The target is a YlxR family protein from Anaerolineae.

Target sequence: MSGPTKRSRRPKHVPQRTCVVCREKTDKRQLTRIVYNDDVGVVVDPTGKLHGRGAYLCRKPTCWQKMAQGTVLDHALRTAIPPETKAELLHHYQTRLAIQPESVTGG

Starting nanobody, numbered sequentially along the chain: QVQLVESGGGLVQAGDSLRLACAASGITLSTYAMGWFRQAPGKEREYIARIRSLSGSTYYADSVKGRYTISRDNAKNTAYLQMNSLKPEDTANYYCAATDGIFILLYEEDYDYWGQGTQVTVSS

Predicted starting complex, target first:
């Protein structure tokens, strides 16, 4: 029954996390960690080292749109997130995460 | 061609107030978070305050909490820092900074654009 993986049978110590919206597991380096912290509020945590309750979102635009329109992130972070903060998060995604910066041109 | 230009610095007496302004061009501040940092002679640049773009959430360093107020006027595309009860240890070059990222916003690397600074000198 068992199917071989494309890699070794033992894990390569690549941490995996689940997107809070679509529930797909992937390498956490492909996900964005969003953290609630009592001092600074809801923030994107690029290093994964901020204290607080965290949740992960994948790169799919539909997941970010659903996050902004619903309460999935509120539930995952166990805090009410104002609509303005969800709009800030969606704007962050649209300007910094949705586009892979592969431009080789200077200036 | 994003520019942030600070103004409102000067020489004042201990106990005085000043209002710094940070006028932005090349970006529309309504979608940007704004921060203020300062650098005293011989010291590293330190975080003072930040205000988030849409939520308007503010956060202050302990050294200025209760004395300083960050604000913005999106119609004028300008951020402000109201500084009250100034002390000689508030003497520094004050910098504004901006980003449209949702980071912790306490660190220099969280900001994309920087002004050139305005000097505040508080004499005793």

The structures and binding outcomes described here are all computed predictions, not measurements.

## Trial 1: Asp100 and Phe103

With threonine in place of Asp100 and tyrosine in place of Phe103, both in the binder's CDR3, predicted affinity is much higher, and this design becomes the running best. Asp100 forms a salt bridge with target Arg96 and hydrogen bonds to His91 and Thr95 on the same helix. The neutral threonine rests against His91 and Thr95 and hydrogen bonds to Thr95 and Arg96. Tyrosine keeps the phenylalanine's contacts with target Pro46, His92 and Arg96, adding packing on Val44 and a hydrogen bond to Arg96. Either change could account for the gain.

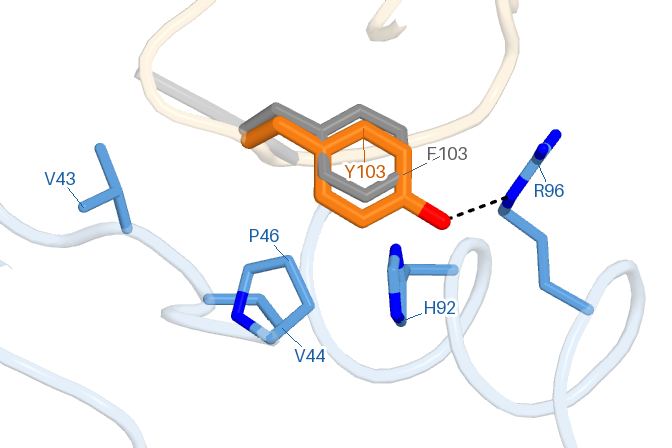
Tyrosine (orange, new) in place of Phe103 (gray, old), with target Val44, Pro46, His92 and Arg96 in blue. These views use one predicted model apiece and draw its polar contacts as dashes; only those that persist from model to model count as bonds in the text.

## Trial 2: Arg52

Lysine in place of Arg52, in CDR2, makes predicted affinity much lower. Arginine links two parts of the target, hydrogen bonding to the strand backbone at Val42 while packing and forming a salt bridge with Glu88 on the helix. Lysine bonds to the backbone of Val40 and Val42 but loses Glu88. Positive charge alone seems insufficient, perhaps because reaching both sites takes arginine's broad guanidinium group.

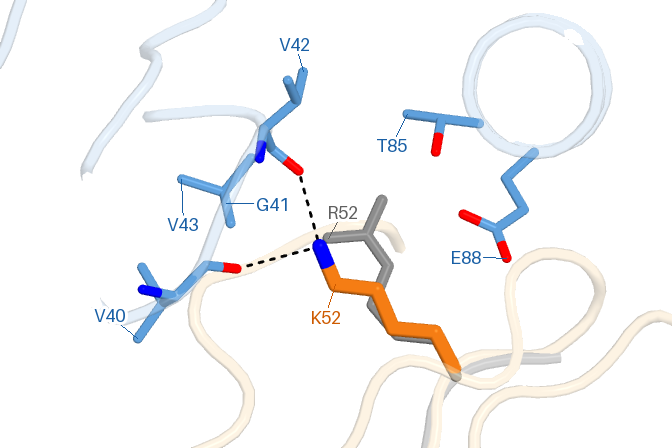
Lysine in place of Arg52, near target Val40, Val42 and Glu88.

## Trial 3: Thr100

Tyrosine in place of Thr100 gives much lower predicted affinity than the running best. The variant cannot be placed reliably on the target, so its contacts are unknown. A large ring may not fit where threonine nestles against target His91 and Thr95.

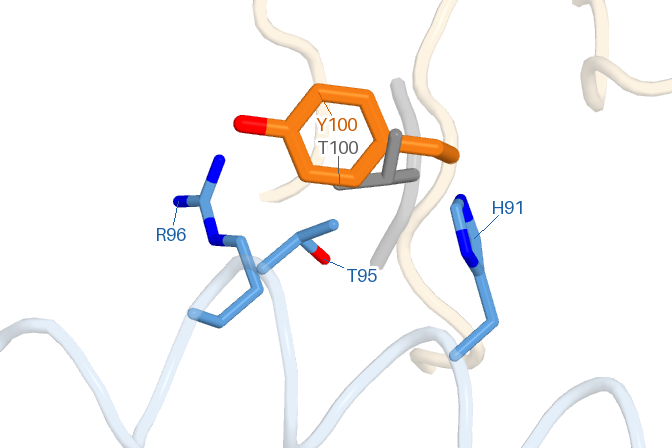
Tyrosine in place of Thr100, with target His91, Thr95 and Arg96.

## Trial 4: Ile102 and Asp112

This trial puts leucine in place of Ile102 and glycine in place of Asp112, both in CDR3, and predicted affinity is far lower. In the running best, Ile102 lies against target Glu88, Leu89 and His92, and Asp112 pairs with target Arg96. Glycine cannot form that salt bridge and may loosen the loop, but with no dependable model of the complex, the two effects cannot be separated.

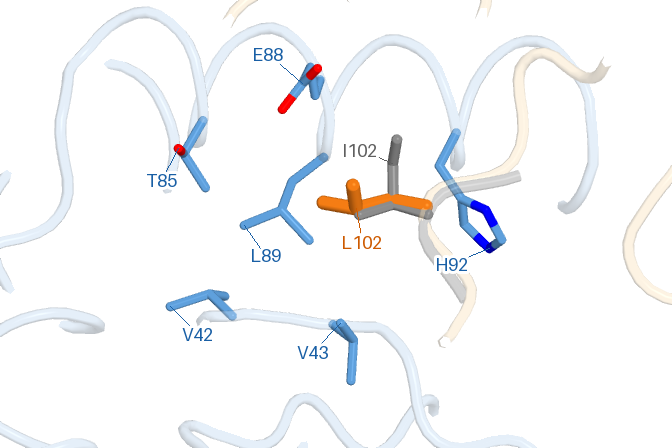
Leucine in place of Ile102, with target Val43, Glu88, Leu89 and His92.

## Trial 5: Tyr103

With arginine in place of Tyr103, predicted affinity is much lower, and the binding arrangement is uncertain. The change removes a ring that spans target Val44, Pro46, His92 and Arg96. It would also bring a positive charge near Arg96, where repulsion is plausible.

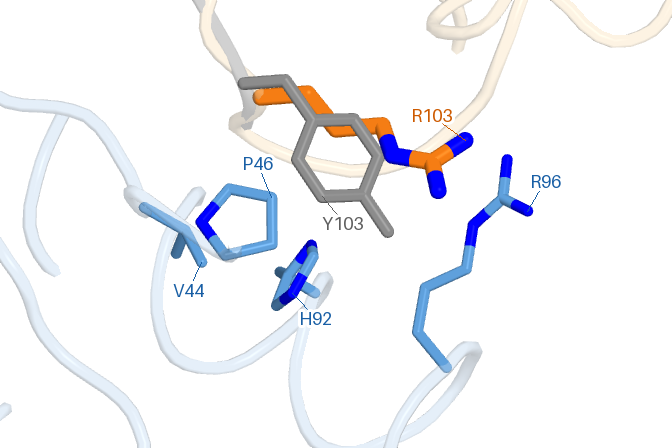
Arginine in place of Tyr103, with target Val44, Pro46, His92 and Arg96.

## Trial 6: Arg52 and Tyr59

Two CDR2 changes, valine in place of Arg52 and glutamate in place of Tyr59, leave predicted affinity far lower. No trustworthy complex emerges, so only the old contacts offer clues. Valine cannot reproduce arginine's polar bonds to target Val42 and Glu88. Tyr59 leans on target Asp39 and Val40, where a glutamate might be repelled by the aspartate.

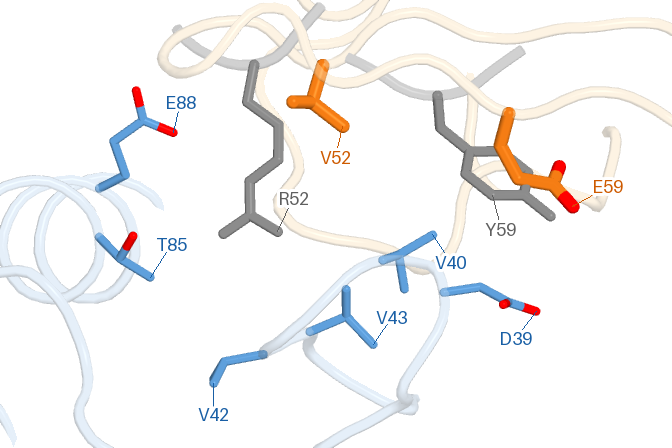
Valine in place of Arg52 and glutamate in place of Tyr59, with target Asp39, Val40, Val42 and Glu88.

## Trial 7: Ser55

Histidine in place of Ser55, in CDR2, results in much lower predicted affinity. Serine hydrogen bonds to target Glu88 through both its backbone and its hydroxyl. Histidine keeps the backbone bond and reaches target Pro82, but that packing apparently does not repay the lost side-chain bond.

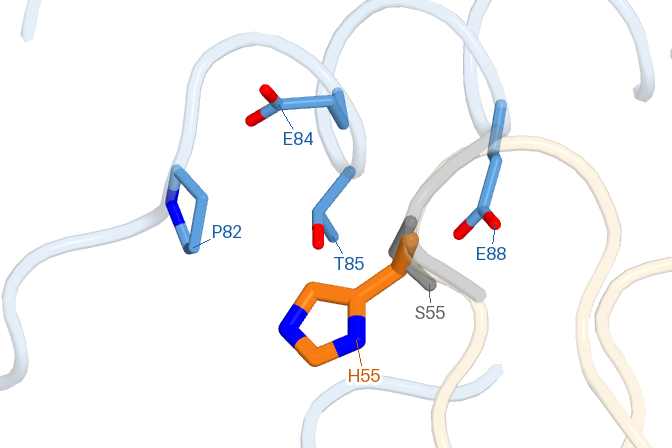
Histidine in place of Ser55, near target Pro82, Glu84 and Glu88.

## Trial 8: Leu54, Thr100 and Gly101

The binder takes asparagine in place of Leu54, tyrosine in place of Thr100 and leucine in place of Gly101. Predicted affinity is much lower, and the new contacts cannot be read with confidence. Leu54 normally covers target Ala87 and Glu88, while Gly101 only grazes target His92 and Arg96. Tyr100 is costly by itself in trial 3, so this result says little about the other two changes.

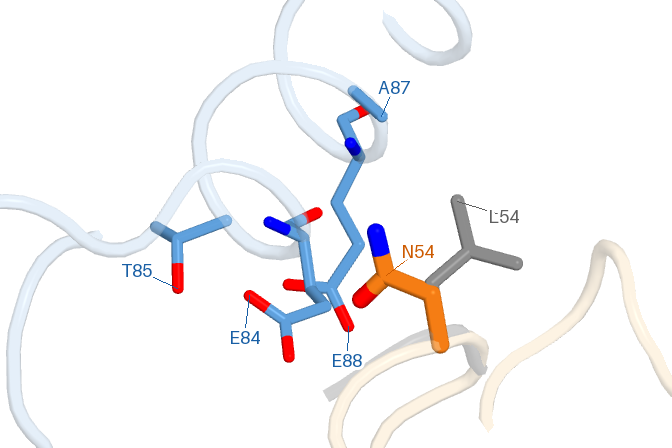
Asparagine in place of Leu54, overlaid on the earlier design's pose, with target Glu84, Ala87 and Glu88.

## Trial 9: Leu54, Tyr103 and Asp112

Arginine in place of Leu54, methionine in place of Tyr103 and glutamine in place of Asp112 together give far lower predicted affinity. The complex is too uncertain to interpret. The changes remove both the tyrosine's hydrogen bond and the aspartate's salt bridge to target Arg96, and put a charge where leucine meets target Ala87. Any of these could contribute.

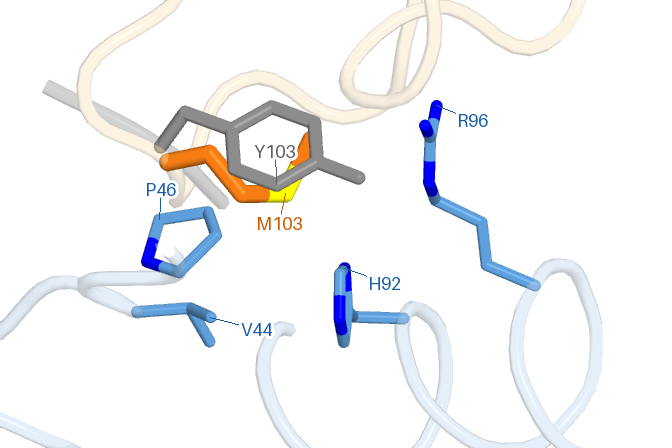
Methionine in place of Tyr103, with target Val44, Pro46, His92 and Arg96.

## Trial 10: Arg50 and Tyr103

With alanine in place of Arg50 in CDR2 and tryptophan in place of Tyr103, predicted affinity is much lower. Alanine gives up a hydrogen bond to the backbone of target Val40. Tryptophan covers the same target residues as tyrosine but lacks its bond to Arg96. Binder Arg52 also loses its hold on target Val42 and Glu88. New contacts elsewhere, including a hydrogen bond from binder Ser53 to Glu88, do not appear to compensate.

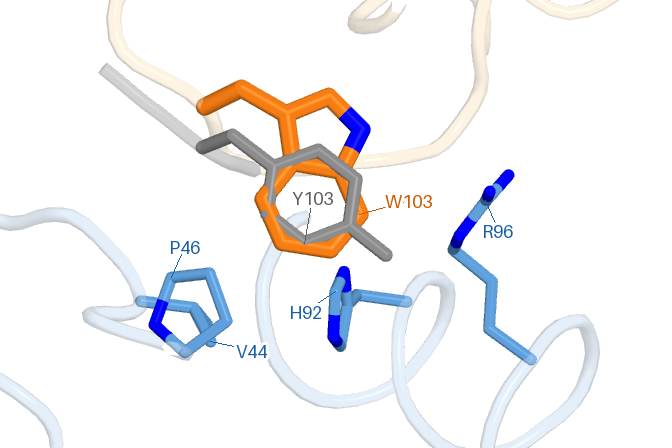
Tryptophan in place of Tyr103, with target Val44, Pro46, His92 and Arg96.

## Trial 11: Gly56, Thr100 and Asp112

This variant has phenylalanine in place of Gly56, lysine in place of Thr100 and serine in place of Asp112. Its predicted affinity is far lower, and its position on the target is unresolved. Adding lysine near target Arg96 while removing that arginine's acidic partner may be electrostatically unfavorable. Gly56, in CDR2, only brushes target Glu88, and the effect of a ring there is unclear.

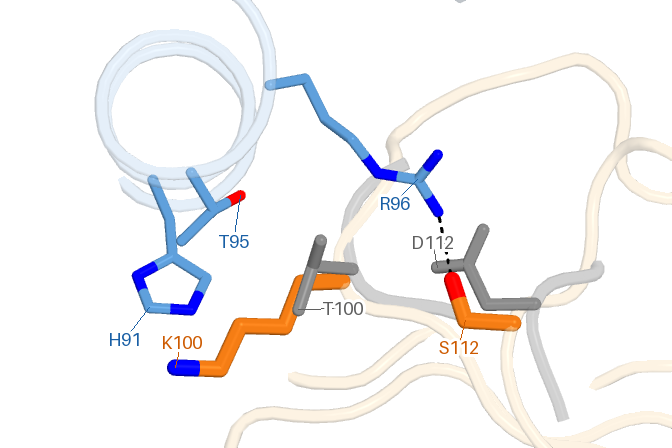
Lysine in place of Thr100 and serine in place of Asp112, with target His91, Thr95 and Arg96.

## Trial 12: Thr100 and Tyr103

Histidine in place of Thr100 and methionine in place of Tyr103 make predicted affinity much lower. Histidine still touches target His91 and Thr95, and methionine touches target Pro46, His92 and Arg96, though not Val44. The hydrogen bonds from these positions to Thr95 and Arg96 disappear, as does binder Ile102's packing on His92. Simply covering this helix is probably not enough.

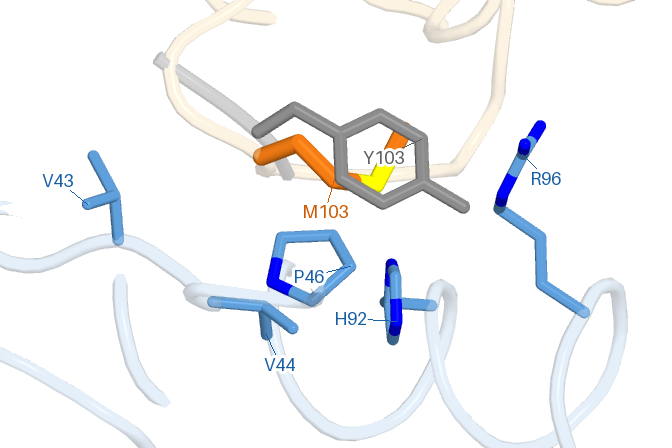
Methionine in place of Tyr103, near target Val43, Val44, Pro46, His92 and Arg96.

## Trial 13: Leu54

With phenylalanine in place of Leu54, in CDR2, predicted affinity is higher, and the change joins the running best. Phenylalanine retains leucine's packing on target Ala87 and Glu88 and its backbone hydrogen bond to Glu88, while extending to Glu84 and His91. The ring's wider coverage along the helix likely explains the gain, which comes even though binder Ile104 loses contact with target Leu50.

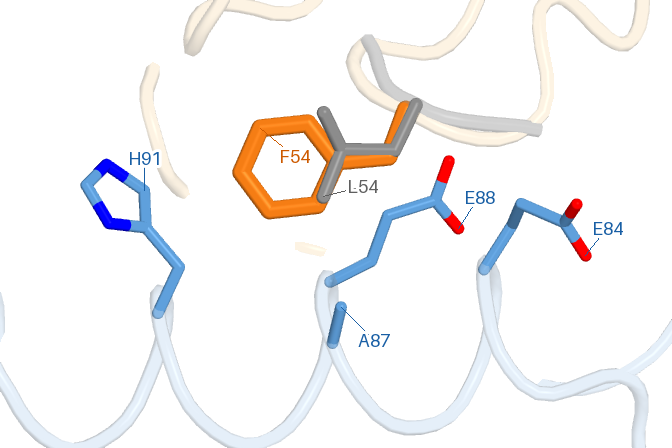
Phenylalanine in place of Leu54, with target Glu84, Ala87, Glu88 and His91.

## Trial 14: Ser53 and Gly56

Arginine in place of Ser53 and serine in place of Gly56 give much lower predicted affinity. Both original residues make only glancing contact with target Glu88. The arginine skims Glu88 and His91, and the new serine finds no lasting partner, so local contacts explain little. The cost may be indirect, since binder Thr31 in CDR1 loses target His91 and binder Ser55 loses its backbone bond to Glu88.

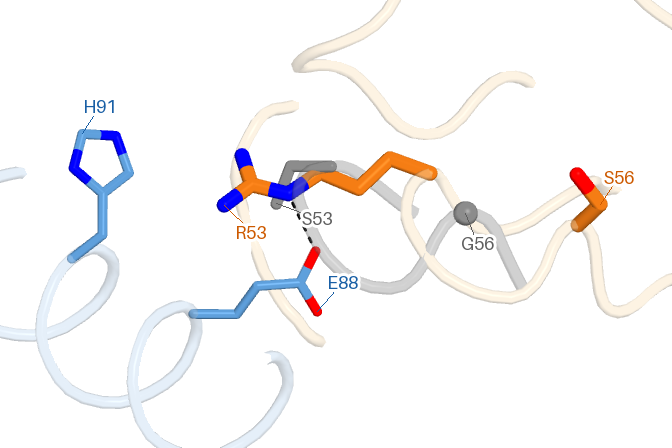
Arginine in place of Ser53 and serine in place of Gly56, with target Glu88 and His91.

## Trial 15: Arg52

When histidine stands in place of Arg52, predicted affinity is far lower. The shorter, mostly neutral side chain hardly reaches target Glu88, and both the salt bridge and the bond to the target's Val42 backbone are gone. As with lysine, a weakened grip on Glu88 is a likely cause.

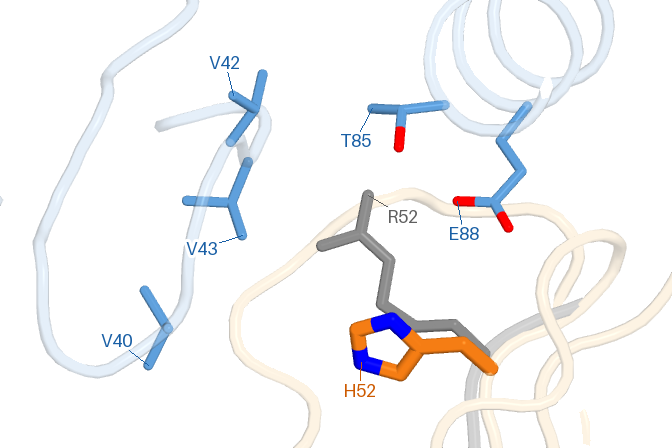
Histidine in place of Arg52, near target Val40, Val42 and Glu88.

## Trial 16: Ile102, Ile104 and Leu106

CDR3 receives leucine in place of Ile102, valine in place of Ile104 and glutamine in place of Leu106. Predicted affinity is higher, and all three pass into the running best. Leu102 keeps the backbone hydrogen bonds to target Val44 and His92 and the packing on Glu88 and Leu89, but no longer packs against His92. Val104 holds target Val40 and adds Leu50. Gln106 just reaches Val40, where leucine has no stable contact, and binder Arg52 gains a bond to that valine's backbone.

No single change can take the credit. Leu102 is tolerated here, however, which points to Gly112 as the likelier problem in trial 4.

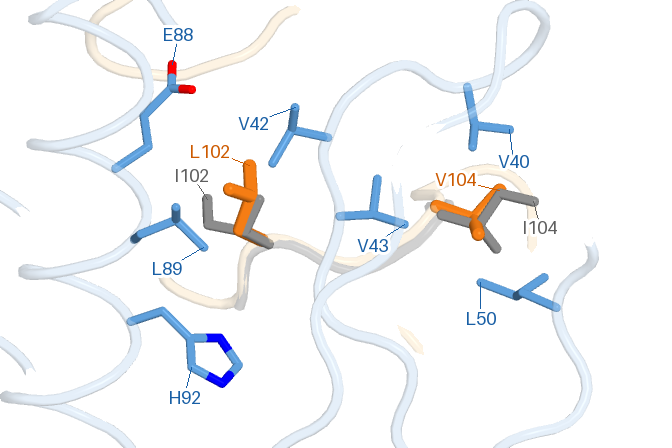
Leucine in place of Ile102 and valine in place of Ile104, with target Val40, Leu50, Glu88, Leu89 and His92.

## Trial 17: Ser55 and Asp112

Tryptophan in place of Ser55 and serine in place of Asp112 leave predicted affinity much lower. Tryptophan lies against target Glu84 but loses both of Ser55's hydrogen bonds to Glu88. Ser112 offers target Arg96 a hydrogen bond instead of a salt bridge. Binder Arg52 also loses its bonds to target Val40 and Val42, suggesting a wider disturbance of CDR2.

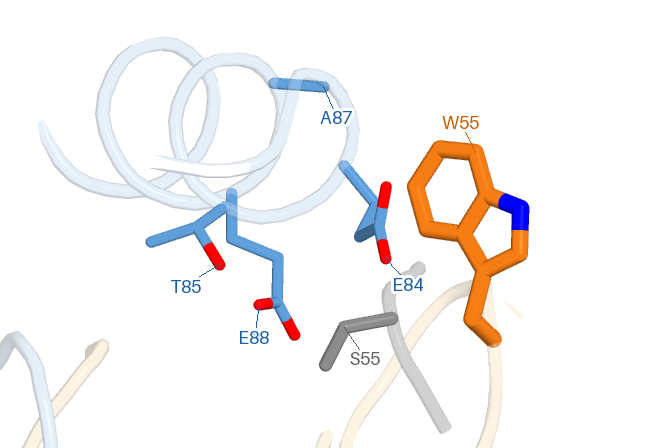
Tryptophan in place of Ser55, with target Glu84, Thr85, Ala87 and Glu88.

## Trial 18: Tyr103

With isoleucine in place of Tyr103, predicted affinity is lower than that of the running best. Isoleucine preserves the nonpolar contacts with target Val44 and Pro46 but loses His92 and Arg96. Tyrosine's length and hydroxyl seem to let it engage the helix as well.

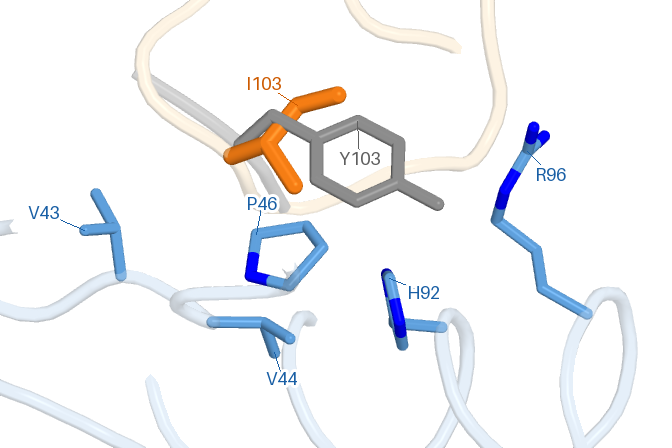
Isoleucine in place of Tyr103, with target Val44, Pro46, His92 and Arg96.

## The resulting design

The best design overall comes from trial 16, with much higher predicted affinity than the starting nanobody and a confidently modelled interface. It carries Phe54, Thr100, Leu102, Tyr103, Val104 and Gln106.

Final sequence: QVQLVESGGGLVQAGDSLRLACAASGITLSTYAMGWFRQAPGKEREYIARIRSFSGSTYYADSVKGRYTISRDNAKNTAYLQMNSLKPEDTANYYCAATTGLYVLQYEEDYDYWGQGTQVTVSS

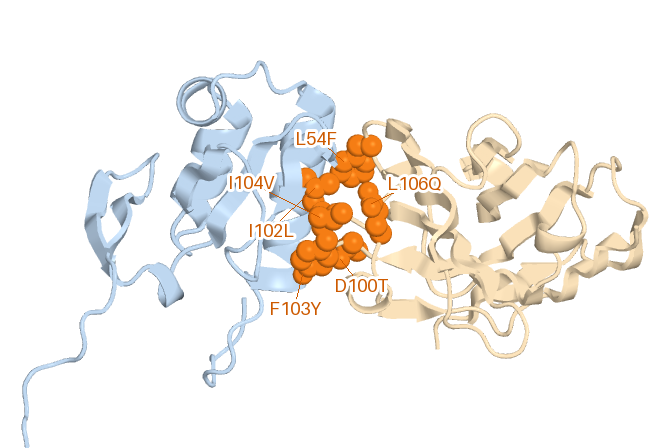
The whole final complex, with the target pale blue, the binder pale orange and side chains that differ from the start as orange spheres.

## What the target wants

In CDR2, the predictions favor a binder that surrounds target Glu88. Arginine at 52 links it to the target backbone at Val40 and Val42, a small serine at 55 hydrogen bonds to it, and phenylalanine at 54 lies along its helix.

In CDR3, they favor compact, polar threonine at 100, tyrosine at 103 and acidic aspartate at 112, all engaging target Arg96, although position 112 is only changed alongside others. Aliphatic residues suit position 102, which meets target Leu89 and pairs its backbone with Val44, and position 104, which meets target Val40 and Leu50.

The predictions argue against replacing binder Arg52, even with lysine, against bulky side chains at 55 or 100, and against changes that put positive charge near target Arg96 or remove its polar partners.